Biochemist: The target is the low molecular weight antigen MTB12 from Mycobacteroides abscessus: MKHVAIFLAAALSATAVLGAGDAHADPAAMPSSDELTQQLSVIFDNTANSAQRASYLEGGNAALPVADSIGGPIAEHRSMVSLHVENPTLEGDHVTSQLVMSVMGIGSQSRPMNWLERGGMWKLSNGSLCRLFSETNRGTRCPL

The starting design is an 87-residue minibinder: NEEEIEEAIAKLVVVMKKVVKKAGMPEDERDDVVEILFELLRFDPGMLREAIRRLRAGGSMRDLERFLRRPAMFALFTLRFLKAGEQ

The two are predicted to dock like this:
């Protein structure tokens, strides 16, 4: 009859747990375009939780003022601006990608954007953030 | 009435030039920033209406300058993003 040992609870319990407990620490696992796009939307939103914003940045809390200087103008024109990340590719110890910005009625262009894995999180590199900062804050040194 | 519209546009452009200068934008970028800022107003009817309302409010142009400062910074960001990506 239904033996608890043969209940296949072993198959269900062992297999399901192993499947659900997949190793999330694989540094080669690729983040999706949607995941990185979501990170940027949070990074550039100064009304979002500061700890969450900082968790997506290589520079942590120190990078938040830099992110704010970029994100403020974008947030005020949100209806005209589209930002998304395309073509994330693992290259050695980082992910390369293209940030695509479109401004309705003006045009669109892309930029290389790099992400580093730290503590199980993909983080926007200081180099990438500072590159954007320098484009809008010419003559001001990026503090990162 | 076309003449009134043209006069309002001319005054608006003068204020835009003042804003980009007071913001300390490099001289080699100011004309392009003003052009993009004008395009932003053309494609955002709410922004254009607010700019005209402030232009017509009389008195000091300070309220219009304050209103245009953030759009001007966005125009500068747009200019640099679009130019630096050209190959």
């Amino acid at each position: 009859m239904k033996h608890v040992a043969i209940f296949l609870a072993a198959a269900l319990s062992a297999t399901a747990v192993l499947g659900a407990g997949d190793a999330h620490a694989d540094p080669a696992a690729m983040p999706s375009s949607d995941e990185l796009t979501q990170q940027l939307s949070v990074i550039f939103d100064n009304t979002a939780n500061s700890a969450q914003r900082a968790s997506y940045l290589e520079g942590g809390n120190a990078a938040l003022p830099v992110a704010d200087s970029i994100g403020g103008p974008i947030a005020e024109h949100r209806s005209m601006v589209s930002l998304h990340v395309e073509n994330p590719t693992l290259e050695g110890d980082h992910v390369t990608s293209q940030l695509v910005m479109s401004v309705m009625g003006i045009g669109s262009q892309s930029r290389p954007m790099n992400w580093l894995e730290r503590g199980g999180m993909w983080k926007l590199s200081n180099g990438s953030l500072c590159r954007l900062f320098s484009e809008t804050n010419r003559g001001t040194r990026c503090p990162l | 009435n076309e003449e009134e519209i043209e006069e309002a546009i001319a005054k608006l452009v003068v204020v835009m030039k003042k804003v980009v200068k007071k913001a300390g934008m490099p001289e080699d970028e100011r004309d392009d920033v003003v052009e993009i800022l004008f395009e932003l107003l053309r494609f955002d009817p709410g922004m254009l209406r607010e700019a005209i309302r402030r232009l017509r409010a009389g008195g000091s142009m300070r309220d219009l300058e304050r209103f245009l400062r953030r759009p001007a910074m966005f125009a500068l960001f747009t200019l640099r993003f679009l130019k630096a990506g050209e190959q």

How does it sit on the target?

Structural biologist: All the structures and outcomes here are computed, not measured. The binder leads with helix 4, whose Phe74, Phe77 and Phe81 cover a largely hydrophobic surface that includes target Ile74, Val81, Met101, Val103 and Leu132. Alongside it, helix 2 rests against target Met80 and Ile106, and binder Glu29 forms a salt bridge with target Arg138.

Biochemist: Does L82K confer improved recognition of the target?

Structural biologist: No, predicted recognition worsens, so the starting design remains our baseline, the best so far. Binder Leu82, on helix 4, lies against the target strand at Ser108 and Gln109. With lysine, the candidate has no reliable placement. Partly burying a charge there may be costly.

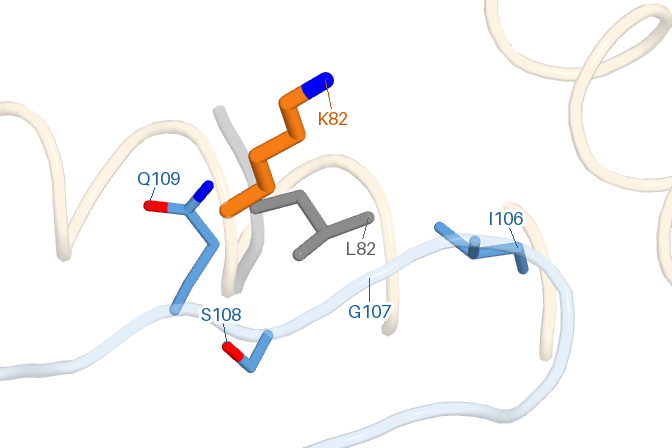
L82K near target Ile106, Gly107, Ser108 and Gln109, with the old side chain gray, the new one orange and target residues blue. The close-ups each come from a single predicted structure, whose polar contacts are dashed; the text goes by what most predictions agree on, which may be fewer bonds.

Biochemist: Any binding benefit from L76M?

Structural biologist: None, it's a predicted liability. Binder Leu76 is on helix 4 but makes no consistent target contact, yet the more flexible methionine leaves the binding mode uncertain. The contacts don't explain this loss.

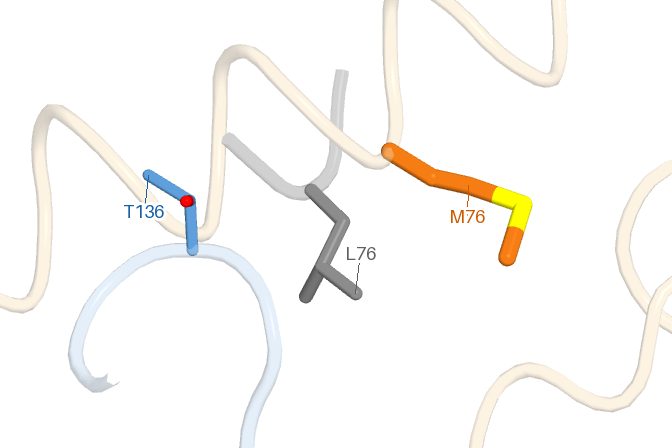
L76M, shown with target Thr136.

Biochemist: What does E29D+E39H do to binding?

Structural biologist: It weakens predicted binding, and no clear pose emerges. On binder helix 2, Glu29 pairs with target Arg138 and Glu39 leans on target Ile106. The shorter aspartate may reach less well, or histidine's ring may fit poorly. This candidate can't separate the two.

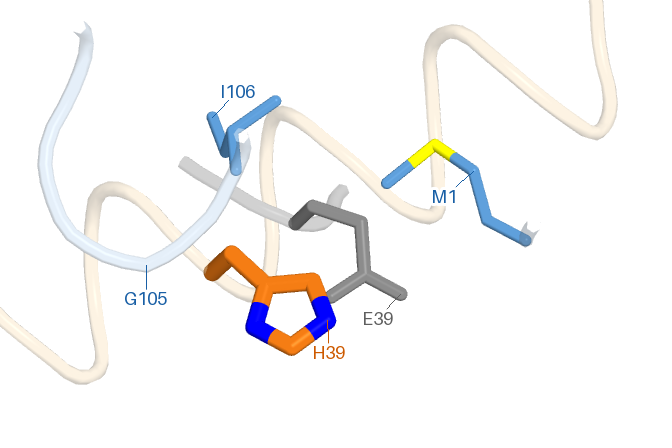
E39H near target Gly105 and Ile106.

Biochemist: Rate D28Y as a modification to the binder.

Structural biologist: Beneficial, the predictions say, and it joins the baseline. Neither aspartate nor tyrosine at this helix 2 position touches the target consistently. Elsewhere, binder Pro71 leaves target His77, and binder Arg80 loses its hydrogen bond to the backbone of target Glu135. None of that accounts for the gain.

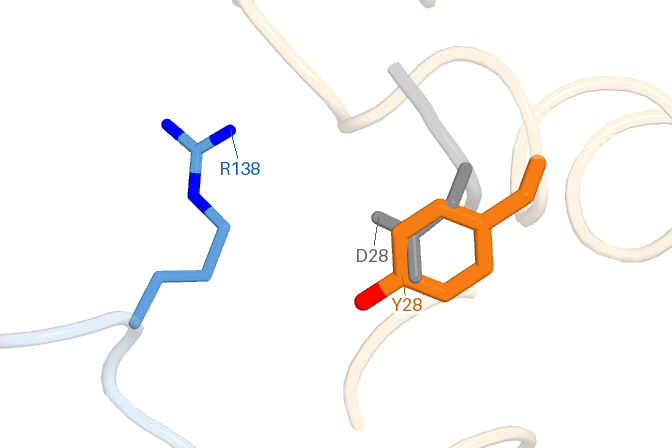
D28Y, shown with target Arg138.

Biochemist: Would R80M+E86Q be considered an affinity-maturing change?

Structural biologist: No, it sharply erodes predicted affinity and leaves the pose unresolved. Both mutations are on helix 4. Binder Arg80 lies against target Arg138 despite their like charges, and has a backbone hydrogen bond to target Arg111. Binder Glu86 has no stable contact, so losing the arginine is the likelier cause, though unproven.

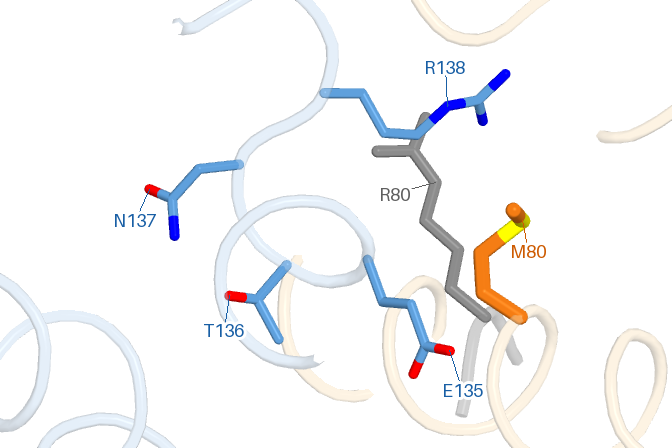
R80M beside target Glu135, Thr136, Asn137 and Arg138.

Biochemist: What is the expected binding outcome of E39H+R80I?

Structural biologist: Probably much diminished binding, with no dependable pose. Histidine replaces the binder glutamate next to target Ile106, while short, branched isoleucine replaces the arginine reaching target Arg138. Removing a like charge sounds attractive, but arginine's length and polarity may suit this edge. Either mutation could be responsible.

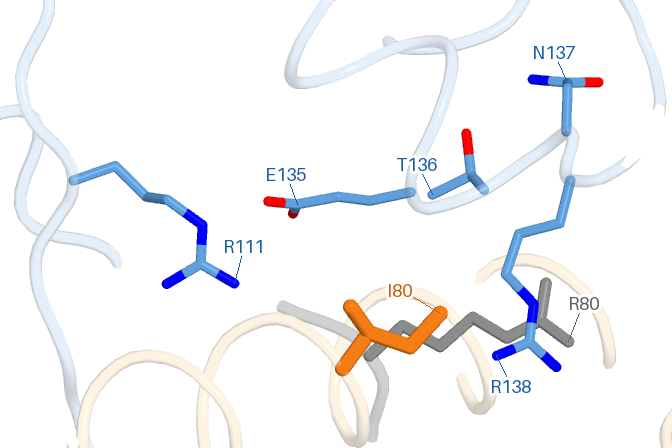
R80I with target Arg111, Glu135 and Arg138.

Biochemist: Does F77T+F81H improve recognition?

Structural biologist: No, modelled recognition is far worse, and the binder's placement becomes uncertain. Binder Phe77 covers target Ile74, Met101 and Thr136, while binder Phe81 meets target Met101, Gln109, Arg111 and Leu132. Smaller, more polar side chains probably leave this hydrophobic center poorly filled.

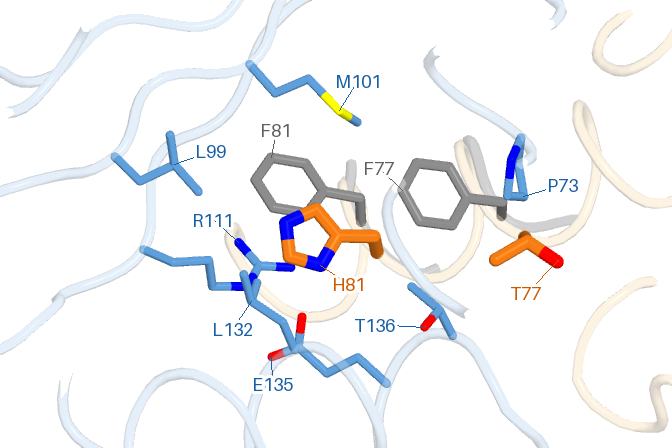
F77T+F81H laid onto the earlier design's pose, with target Pro73, Met101, Leu132 and Thr136.

Biochemist: Any benefit from T78V?

Structural biologist: None, it's a computed liability. Binder Thr78, on helix 4, touches target Val103 and Ile106, whereas valine keeps only Val103. Binder Leu82 also loses target Ile106, although binder Leu40 gains target His77. Swapping a hydroxyl for a methyl seems to loosen the fit around Ile106, despite the added hydrophobicity.

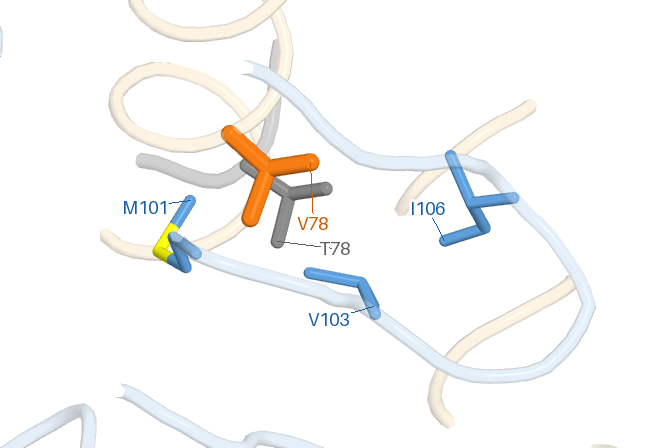
T78V with target Met101, Val103 and Ile106.

Biochemist: What does P26E+F77M do to binding?

Structural biologist: It greatly weakens predicted binding, leaving no trustworthy pose. Binder Pro26, in a loop, only grazes target Arg138, while binder Phe77 sits centrally on target Ile74 and Met101. Methionine lacks the ring's broad face, and losing proline may loosen the loop, so both could contribute.

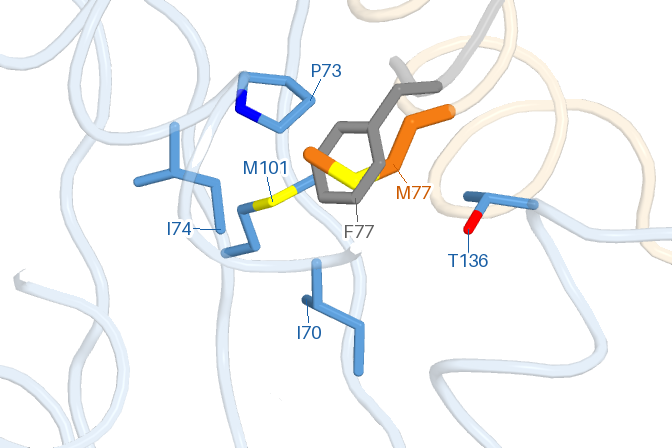
F77M among target Ile70, Pro73, Ile74, Met101 and Thr136.

Biochemist: How would you rate F74V+F77I?

Structural biologist: Very harmful in the predictions, with no settled binding mode. Binder Phe74 spans target Pro73, His77, Val81 and Val103, next to the patch under binder Phe77. Both replacements are hydrophobic, which suggests this surface also needs the size or flatness of a ring.

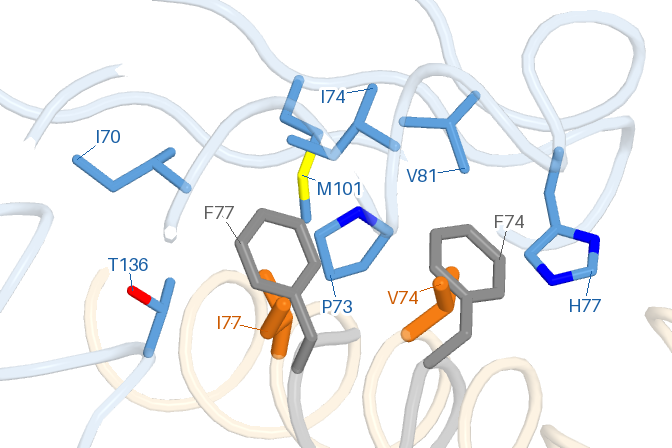
F74V+F77I with target Pro73, Ile74, His77, Val81 and Met101.

Biochemist: Would L40H+E86Q mature affinity?

Structural biologist: No, computed affinity falls steeply and the pose is in doubt. Binder Leu40, on helix 2, nestles against target Met80 and Ile106, nonpolar partners that probably suit histidine poorly. Binder Glu86 has no lasting contact, but its mutation can't be ruled out.

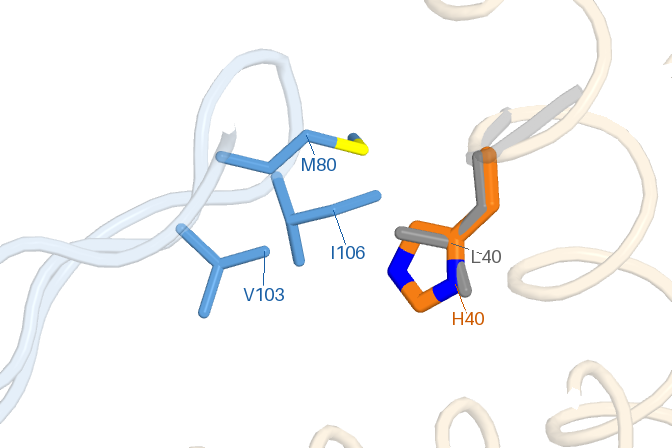
L40H near target Met80, Val103 and Ile106.

Biochemist: What outcome is expected from F43A?

Structural biologist: Improved binding is expected, so the baseline now carries D28Y+F43A. Binder Phe43, on helix 2, presses against target Met80, Met104 and Gly105, which alanine only brushes. The ring may crowd this spot, although the contacts alone don't show why less packing helps.

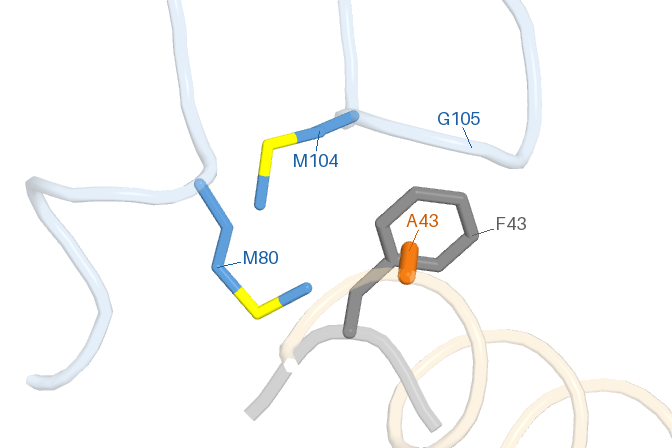
F43A beside target Met80, Met104 and Gly105.

Biochemist: Does E39F give better recognition?

Structural biologist: No, predicted recognition worsens greatly. Binder Glu39 rests on target Ile106, and the phenylalanine candidate has no convincing pose. Glutamate can offer its methylenes for packing while its charge stays in water, an arrangement that a bulky ring probably can't reproduce.

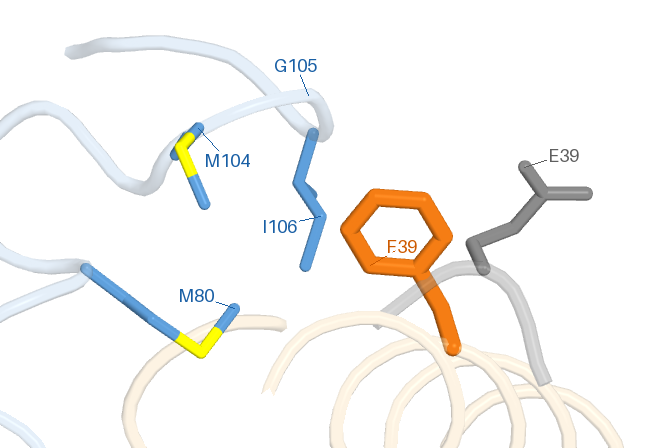
E39F with target Met80, Met104, Gly105 and Ile106.

Biochemist: Any binding benefit from F77M+A84R?

Structural biologist: None, the pair is a predicted liability. Binder Met77 keeps target Ile74 and Thr136 and gains Ile70, but gives up Pro73 and Met101. Farther along helix 4, Ala84 skims target Arg111 and Glu135, whereas arginine finds no steady partner. Binder Gly24 and Arg80 gain backbone hydrogen bonds to target Arg138 and Arg111 respectively, apparently too little to compensate. The lost ring may matter, but neither mutation is isolated.

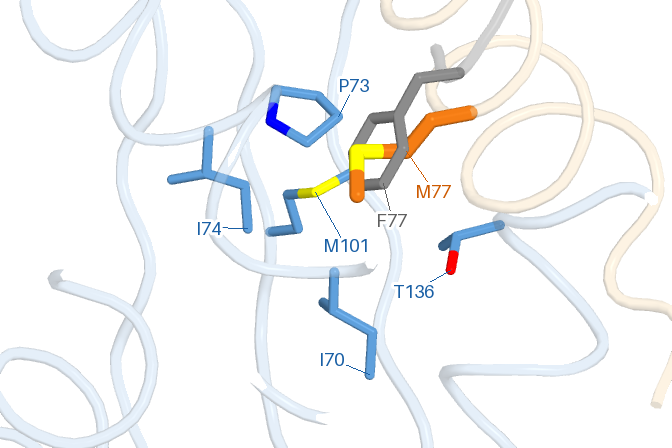
F77M with target Ile70, Pro73, Ile74, Met101 and Thr136.

Biochemist: What does L82D do to binding?

Structural biologist: It severely weakens modelled binding, and the candidate can't be placed reliably. In this baseline, binder Leu82 lies along the target strand from Ile106 to Gln109. Both lysine and aspartate fare badly here, suggesting that the strand prefers a nonpolar neighbor to either charge.

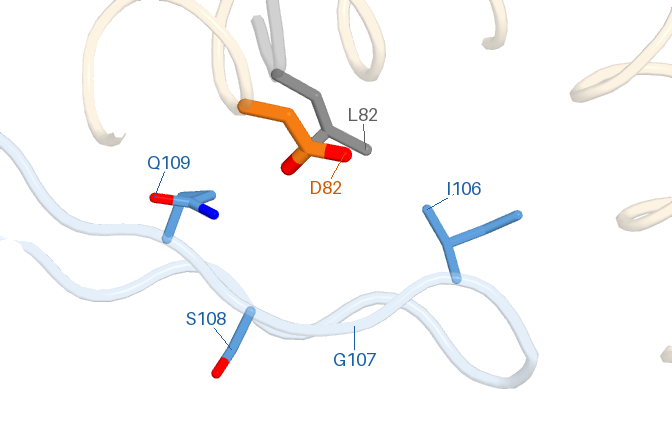
L82D alongside target Ile106, Gly107, Ser108 and Gln109.

Biochemist: Rate Y28D+L82F as a modification.

Structural biologist: Strongly beneficial by prediction, and it becomes the baseline. Binder Phe82 keeps leucine's strand contacts, extends to target Met101 and Val103, and adds a backbone hydrogen bond to target Gln109. The restored binder Asp28 forms a salt bridge with target Arg138, which tyrosine hardly reached.

Binder Pro26 and Ile36 also settle onto target Arg138 and Ile106 respectively, and the backbone hydrogen bond to target Arg111 passes from binder Phe81 to Ala84. The larger ring plausibly fills out the hydrophobic center, but the credit belongs to the pair.

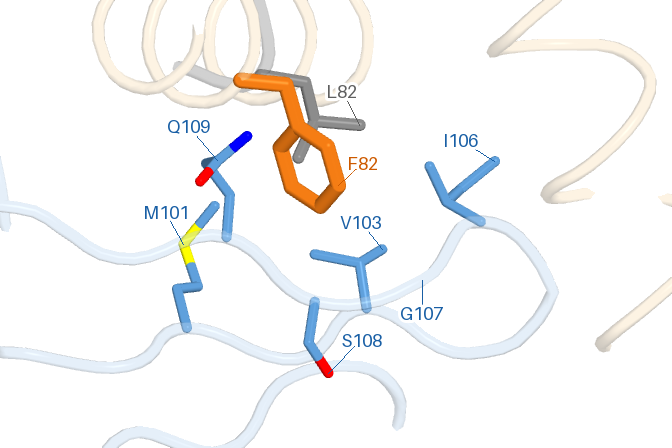
L82F with target Met101, Val103 and Ile106 through Gln109.

Biochemist: Would F74Y+A84I count as affinity-maturing?

Structural biologist: No, it heavily erodes predicted affinity, with no well-defined pose. Tyrosine adds a hydroxyl where binder Phe74 meets target Pro73, His77, Val81 and Val103. Isoleucine adds bulk where binder Ala84 sits close against target Arg111 and Glu135. A buried hydroxyl or crowding could each explain it.

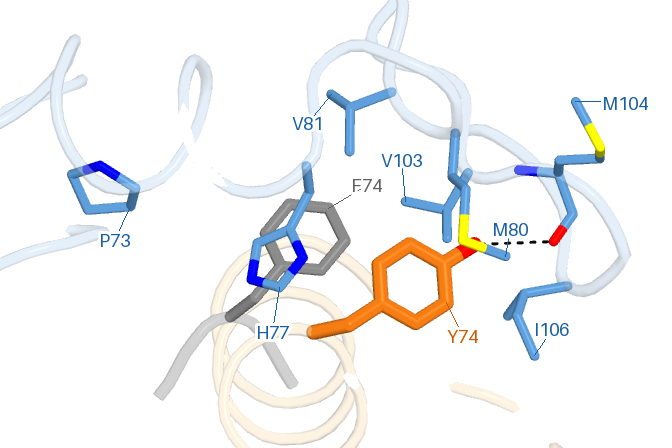
F74Y among target Pro73, His77, Val81 and Val103.

Biochemist: Which candidate is best overall?

Structural biologist: The one produced by Y28D+L82F: NEEEIEEAIAKLVVVMKKVVKKAGMPEDERDDVVEILFELLRADPGMLREAIRRLRAGGSMRDLERFLRRPAMFALFTLRFFKAGEQ

With position 28 back to aspartate, it differs from the start only by F43A+L82F. It is predicted to bind far better, and its interface is modelled with confidence.

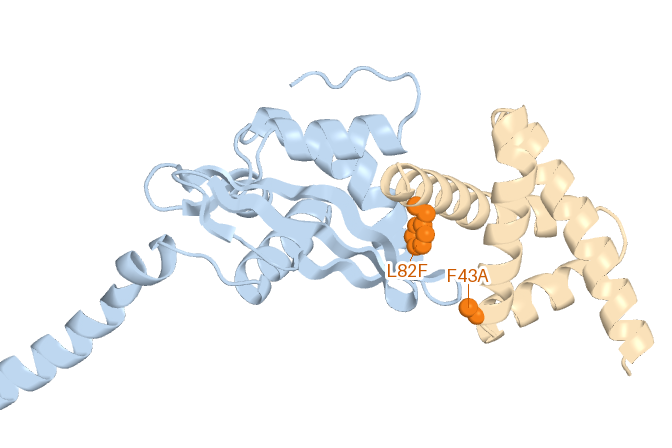
The whole final complex, with the target pale blue, the binder pale orange and the side chains that differ from the start as orange spheres.

Biochemist: So what does this target want from a binder?

Structural biologist: The predictions favor a helix carrying phenylalanines at binder positions 74, 77, 81 and 82, spread over the hydrophobic surface around target Ile74, Met101 and Val103. Threonine is preferred to valine at 78. Binder Arg80 and the small Ala84 look worth keeping, though that evidence, like the evidence for the rings, comes from paired mutations.

On helix 2, they favor Glu39 and Leu40 against target Ile106, and alanine over phenylalanine at 43. Binder Asp28 and Glu29 pair with target Arg138, although tyrosine does better at 28 in the starting background.

They disfavor charge at binder position 82, an aromatic ring at 39, methionine at 76, and smaller or more polar replacements for the central phenylalanines. Hydrophobic bulk appears to pay in the middle of this interface, while at its edges it can be a burden.